Mutations in a minibinder directed at CutA

The target was the cation tolerance protein CutA from Vibrionaceae.

Target sequence: MYKLEIFCQPDQKDKVLSTLHEAGVDKIGNYDHCWAIGSVTGSHRALLGSSPVFGSIGGVENYPLLKVEINVERQFVQGIVAQLKECLGWEEPLVNVLKLHNNEFDFS

Starting binder sequence: SEAAEEFYELLLRLARIAGIRVPGEEDSEEFRGFVAFARRLAERRGLPEDEFESVIRRLREELRRESQ

This is the structural model for those sequences.
């Protein structure tokens, strides 16, 4: 079992969620739309080598992002990431894939 | 059918993006996983099983050819 962390702009939310739903990976038992959505602040600073001659240089920029989290089985990871890249036009995915070790422990 | 052709083209694009390969005569683990993913997409589109099987056969042959 793997957790995906999918970062997107707020206006991309519906596309990301519909992609996951169409792939059927949001289903847990008799429920669907099973995901977590968090509002986060993205951050970056333009460094020397960007074109900072005029305007703000060296200032940290903060901007709204969404983080969508969903648990998927191993066999679906490559297809979901590919579908997200195609639907959103990403050259580099803003998707983290984290292996879950919950099955190594007894929580009952 | 027209839906099956569109589905084949979608799967081929996704497989290329994902780097799914069929390097030998046996299906790779990655290809088998991709087929499981593709089956879920086909079910939601209502694609008949015989058309799905044809699409997967065609996809396997194309990816095998690209792997050589």
């Amino acid at each position: 079992m793997y957790k995906l962390e999918i970062f997107c702009q707020p206006d991309q939310k519906d596309k990301v969620l519909s992609t996951l739903h169409e792939a059927g990976v949001d289903k847990i038992g008799n429920y669907d739309h099973c995901w977590a959505i968090g509002s986060v602040t993205g951050s970056h600073r333009a460094l020397l080598g960007s074109s900072p001659v005029f305007g703000s240089i060296g200032g940290v920029e903060n901007y709204p992002l969404l983080k969508v989290e969903i648990n998927v089985e191993r066999q679906f990871v490559q297809g979901i990431v590919a579908q997200l890249k195609e639907c959103l036009g990403w050259e580099e995915p803003l998707v983290n894939v984290l292996k879950l070790h919950n099955n190594e422990f007894d929580f009952s | 059918s027209e839906a099956a052709e569109e589905f084949y083209e979608l799967l081929l694009r996704l497989a290329r993006i994902a780097g799914i390969r069929v390097p030998g005569e046996e299906d790779s683990e990655e290809f088998r996983g991709f087929v499981a993913f593709a089956r879920r997409l086909a079910e939601r589109r209502g694609l008949p099983e015989d058309e799905f099987e044809s699409v997967i056969r065609r996809l396997r042959e194309e990816l095998r050819r690209e792997s050589q």

All structures and binding outcomes described here were predicted in silico, not measured.

Round 1 introduced R40->Q in helix 2 of the binder, where the arginine had hydrogen-bonded to the backbone of target G24 and rested against F76. The variant was predicted to bind more readily than the starting design and became the reference, the design on which further mutations were made and judged. Q40 kept both partners and added a hydrogen bond to the backbone of target A23, suggesting that the shorter amide fitted this stretch of main chain better. Nearby, binder A36 gained contact with target Q75, and binder R44 shifted its packing from target E22 to G24.

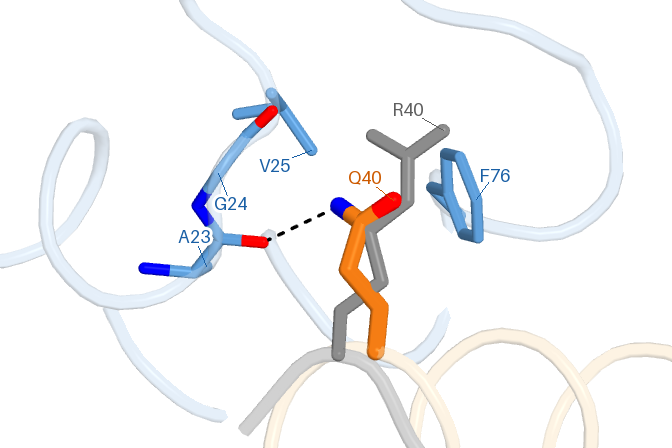
R40->Q beside target A23, G24, V25 and F76, with the old side chain in gray, the new one in orange and target residues in blue. In every panel, a dashed line is a polar contact in that particular model; the description keeps to bonds found in a majority of the models.

Round 2 combined F37->T and R44->Y in helix 2. F37 had lain against target F76, G79, I80 and Q83, while R44 had hydrogen-bonded to the backbone of target H21 and E22. Predicted binding was far lower, and the reference stood. No reliable complex emerged. Threonine probably could not cover the phenyl ring's surface, and tyrosine may have been a poor substitute for arginine's multiple hydrogen-bond donors.

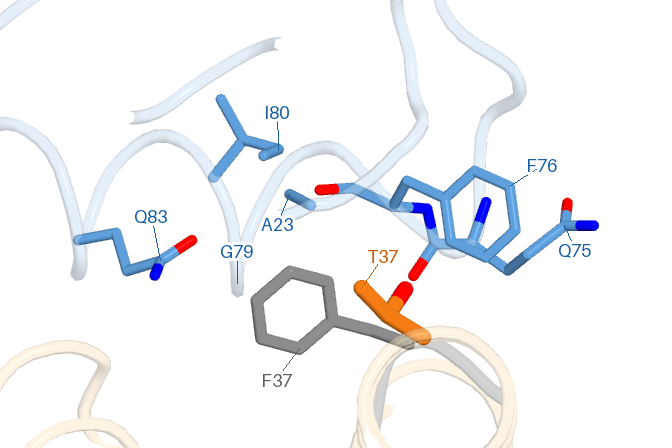
F37->T laid onto the earlier design's pose, with target F76, G79, I80 and Q83.

Round 3 paired I17->W in helix 1 with Q40->L. I17 had touched target A82, K85 and E86, and Q40 had bonded to the target backbone at A23 and G24. The computed outcome was a large loss, and the pair was dropped. The binder could not be placed with confidence. Leucine's side chain cannot form hydrogen bonds and tryptophan may have crowded the target helix, so either could have been responsible.

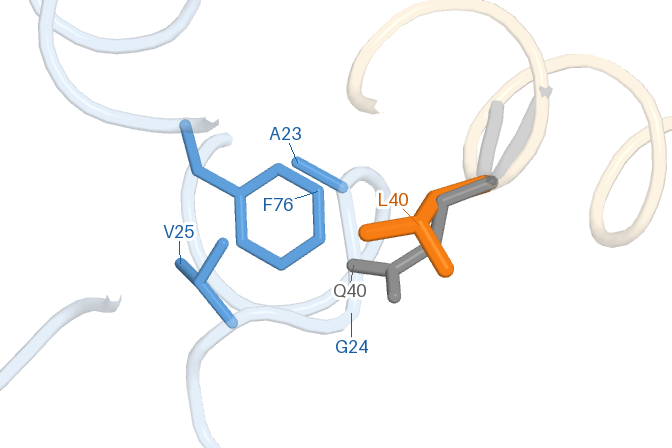
Q40->L laid onto the earlier design's pose, with target A23, G24, V25 and F76.

Round 4 made L41->Y and R44->V, a turn apart in helix 2. L41 had contacted target A23, beside the bonds from R44 to the backbone of target H21 and E22. This binder was expected to engage the target far less readily and was not kept. Its pose was uncertain, but valine could not supply those bonds, and tyrosine may have been too large for the leucine's place.

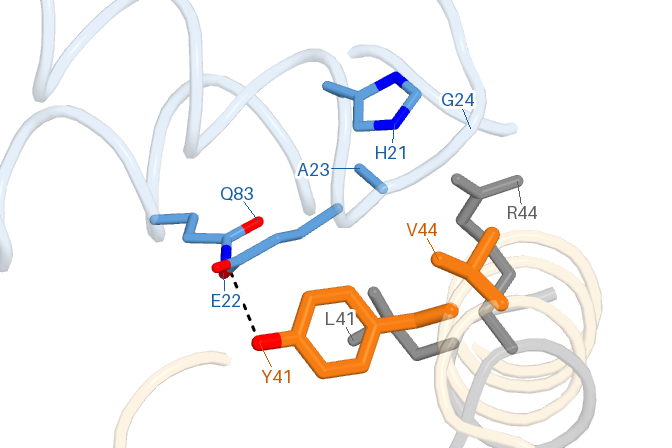
R44->V and L41->Y with target H21, E22, A23, G24 and Q83.

Round 5 tested I20->K, at a loop residue that had leaned on target Q78, with F37->Y, whose original ring had covered the patch around target G79 and I80. Modelled binding was far lower, leaving the reference unchanged. No dependable pose was obtained. Both mutations put polar groups on nonpolar contact residues, and burying either the charge or the hydroxyl may have been costly.

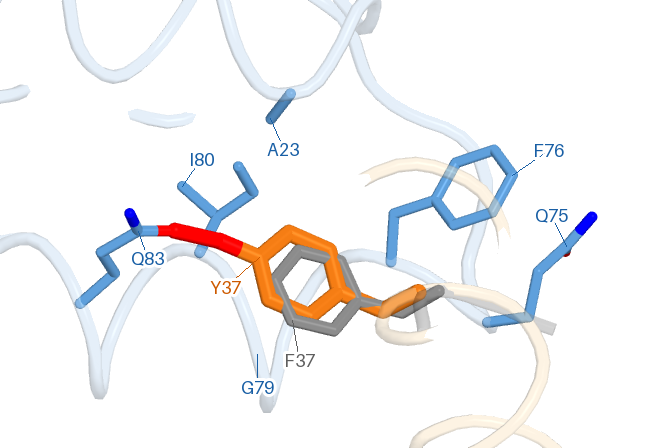
F37->Y with target F76, G79, I80 and Q83.

Round 6 brought together Y8->F in helix 1 and A36->P in helix 2. Y8 had no lasting target contact, whereas A36 had touched target Q75. The prediction was a large loss against the reference, and both were discarded. Although no clear complex resulted, proline was the likelier cause, since it lacks the backbone amide hydrogen that a helix needs and could have distorted the segment carrying F37 and Q40.

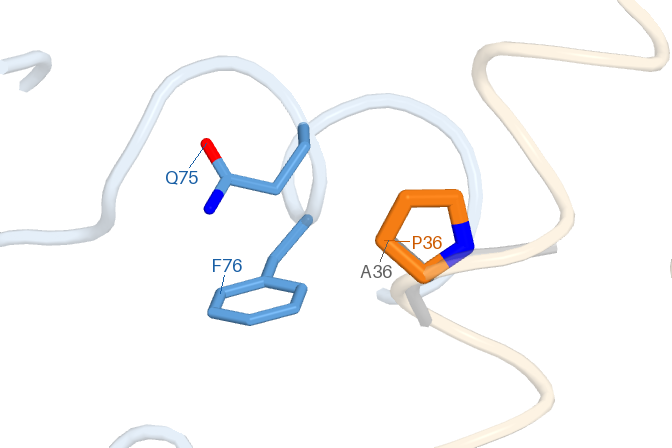
A36->P with target Q75 and F76.

Round 7 changed neighbours in helix 1 through I17->R and A18->S. I17 had met target A82, K85 and E86, and A18 had sat against target Q78. The variant was predicted to bind far less readily and was set aside. Its placement was unresolved. Making both residues polar plausibly weakened a nonpolar contact surface, and arginine may also have been repelled by target K85.

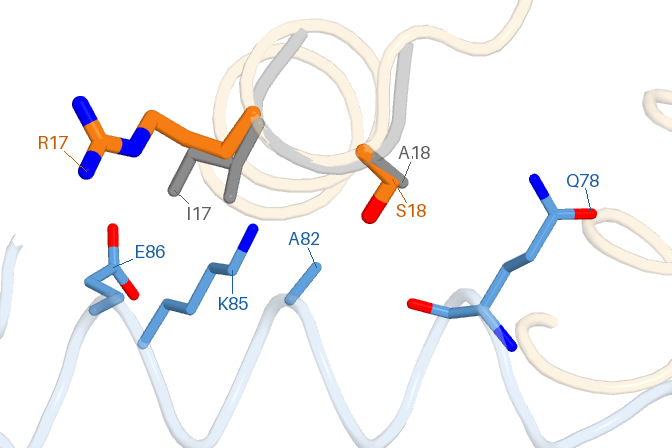
I17->R and A18->S laid onto the earlier design's pose, with target Q78, A82, K85 and E86.

Round 8 introduced E30->D in helix 2 and E62->Q in helix 3. E30 had rested on target Q78, while E62 had no persistent partner on the target. Computed binding was higher, and this variant became the reference. D30 retained the contact with Q78 and hydrogen-bonded to it, binder I17 gained contact with target W90, and Q62 remained unengaged. The shorter carboxylate may have suited Q78 better, although the two mutations were not tested separately.

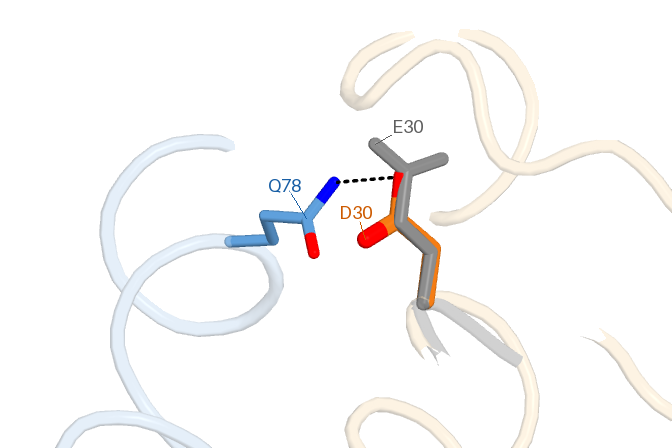
E30->D with target Q78.

Round 9 combined L10->E in helix 1 with S28->G in the loop before helix 2. L10 had only grazed target E86, and S28 had made no stable contact. The predicted outcome was a large gain, and both mutations entered the reference. E10 merely brushed target Q83 and G28 found no steady partner, so the contacts did not explain the result. Replacing a possibly exposed leucine or easing the loop's backbone geometry might have helped.

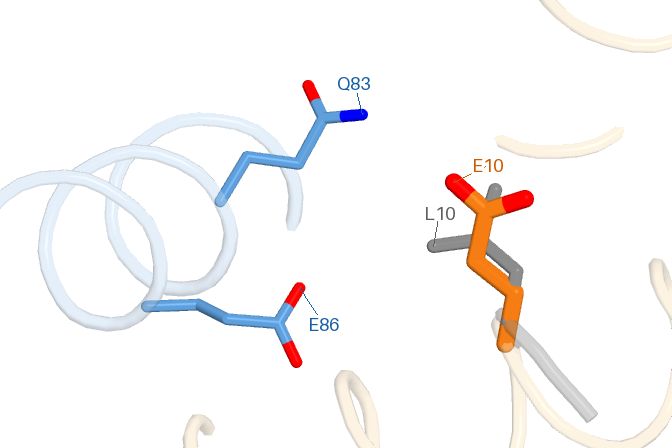
L10->E with target Q83 and E86.

Round 10 restored two starting residues with D30->E and Q40->R. In the current reference, D30 had simply lain against target Q78, and Q40 had bonded to the backbone of target A23 and G24. Predicted binding was lower, so the reference stood. E30 formed a hydrogen bond to Q78, while R40 touched A23, G24 and F76 but lost the bond to A23. As in round 1, this pointed to the value of that backbone bond, and it suggested that a bond to Q78 was not decisive.

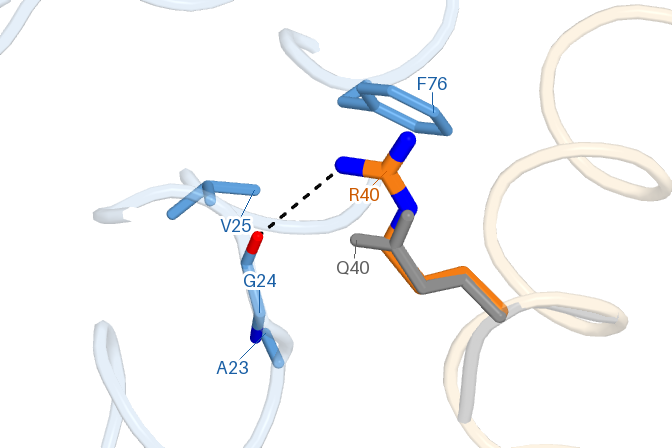
Q40->R with target A23, G24, V25 and F76.

Round 11 tested R13->Q in helix 1 and G33->Q in helix 2. R13 had formed a salt bridge with target E86, and G33 had lightly touched target Q75. The modelled result was a large loss, and neither was retained. No trustworthy pose was available. Neutral glutamine could not preserve the charge pair, and a side chain at position 33 may have obstructed close approach to the target helix.

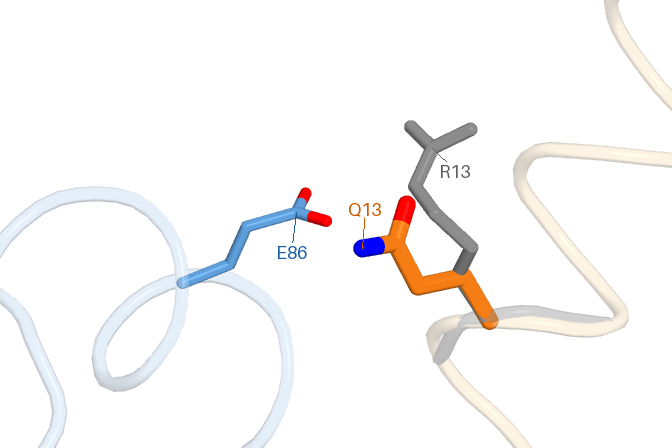
R13->Q laid onto the earlier design's pose, with target E86.

Round 12 paired L11->I, at a helix 1 position without regular target contact, with R44->Q. R44 had bonded to the backbone of target H21 and E22 and touched G24. The binder was expected to bind less readily, and the reference was kept. I11 remained unengaged and binder R13 gained packing against target E86, but Q44 held only the G24 contact. Glutamine probably lacked the reach and charge that suit arginine to the carbonyls at the end of a target helix.

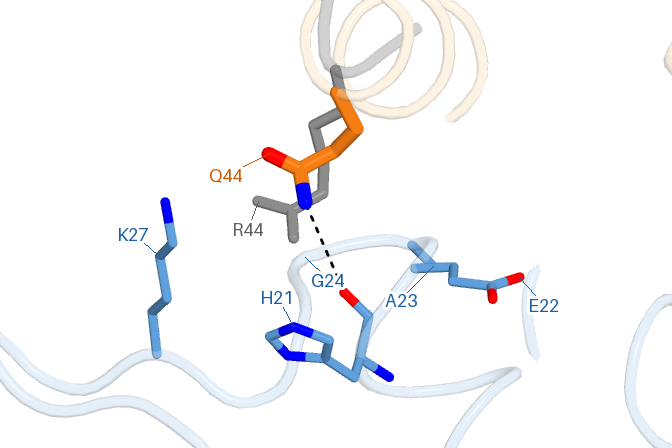
R44->Q with target H21, E22, A23, G24 and K27.

Round 13 made A18->H and I20->Q, where helix 1 runs into the loop. Both original residues had lain against target Q78. Computed binding was far lower, and the pair was rejected. The variant had no well-defined position on the target. Histidine may have been too bulky for the alanine's space, while glutamine gave up the isoleucine's nonpolar surface.

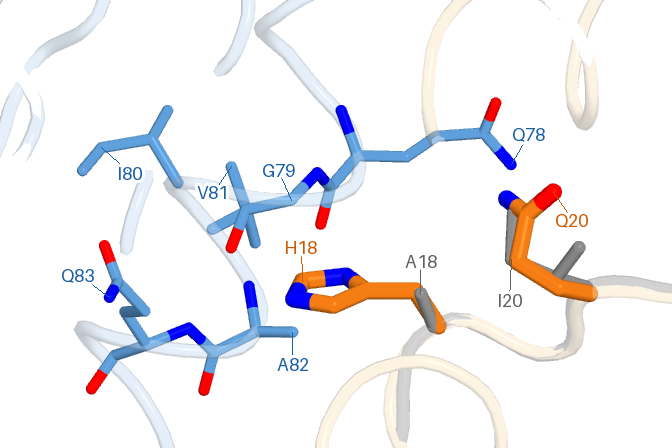
A18->H and I20->Q laid onto the earlier design's pose, with target Q78 through Q83.

Round 14 introduced A36->V and Q40->S in helix 2. A36 had touched target Q75, and Q40 had contacted target F76 while bonding to the backbone of A23 and G24. The predicted outcome was a loss, and the reference stayed. V36 reached both Q75 and F76, whereas S40 kept F76 and the A23 bond but not the G24 bond. Binder R44 also lost its bond to target E22. The added packing apparently did not make up for the thinner hydrogen-bond network.

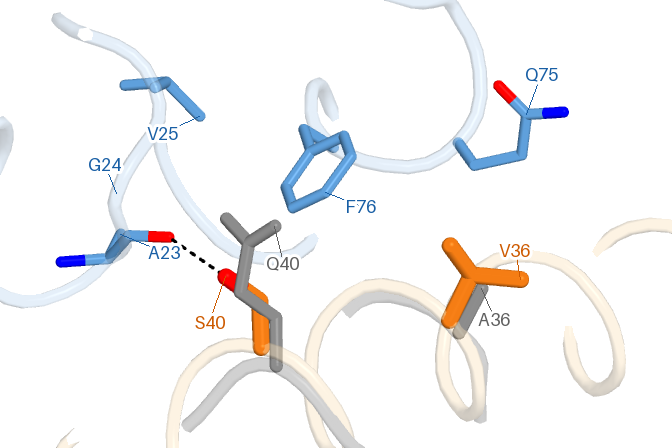
Q40->S and A36->V with target A23, G24, V25, Q75 and F76.

Round 15 combined A18->H with A36->M, replacing alanines that had faced target Q78 and Q75, respectively. The variant was predicted to bind far less readily and was not carried forward. No credible pose was found. Both variants containing H18 had now fared very poorly, consistent with limited room there, although each carried a second mutation that could have contributed.

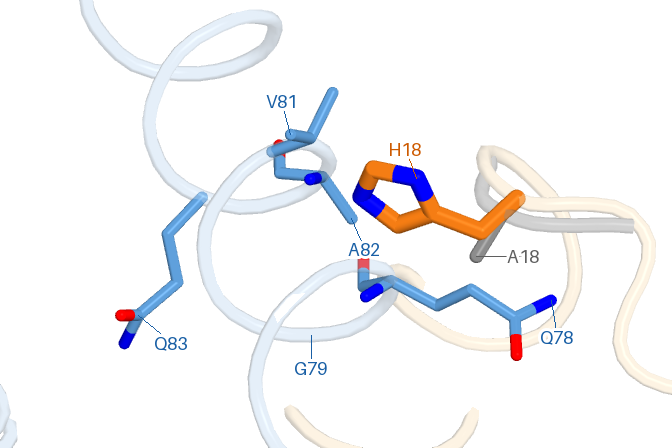
A18->H laid onto the earlier design's pose, with target Q78, G79, V81, A82 and Q83.

Round 16 tested D50->E alone, at a helix 3 position that had no sustained target contact. Modelled binding was about steady, and the reference was retained. E50 likewise did not engage the target, so lengthening the side chain while keeping its charge probably mattered little.

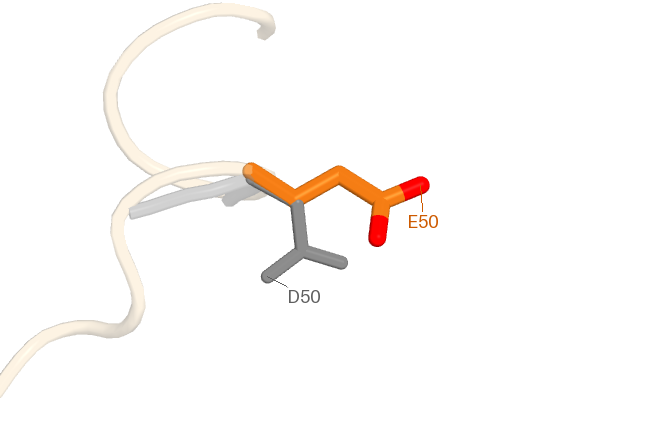
D50->E, with no target residue close enough to be drawn.

The best design overall was the round 9 variant, carrying L10->E, S28->G, E30->D, R40->Q and E62->Q. It was predicted to bind far better than the starting design, with a confidently modelled interface.

Final binder sequence: SEAAEEFYEELLRLARIAGIRVPGEEDGEDFRGFVAFARQLAERRGLPEDEFESVIRRLREQLRRESQ

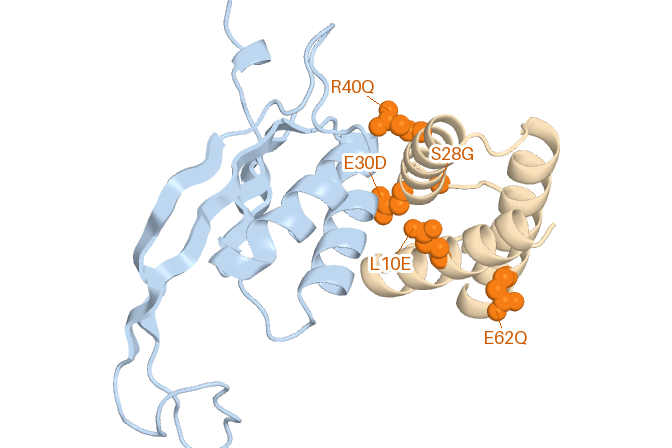
The whole final complex, with the target in pale blue, the binder in pale orange and side chains that differ from the start as orange spheres.

Taken together, the predictions favored a binder that laid nonpolar side chains along the target helix running from R74 to E86. Binder F37 covered target F76, G79, I80 and Q83, with F34 also meeting G79. Binder L14 and I17 gathered around target A82, binder I20 met target Q78, and binder L41 touched A23 on another target helix. Small residues appeared to suit binder positions 18 and 36, and perhaps 33, facing target Q78 and Q75.

Around this core, the predictions favored hydrogen-bond donors matched in length to the target backbone from H21 to G24, namely glutamine at binder position 40 and arginine at 44. Only the glutamine's benefit was isolated by a single mutation. The best design also kept salt bridges from binder R13 to target E86 and from binder E29 to target R74, the latter never varied. Binder D30 with Q62, and E10 with G28, were favored as pairs, the second despite little direct contact. The predictions disfavored variants that made the core polar or bulkier, placed proline in helix 2, neutralized R13 or gave up hydrogen bonds to the target backbone, though each of these cautions rested on paired mutations.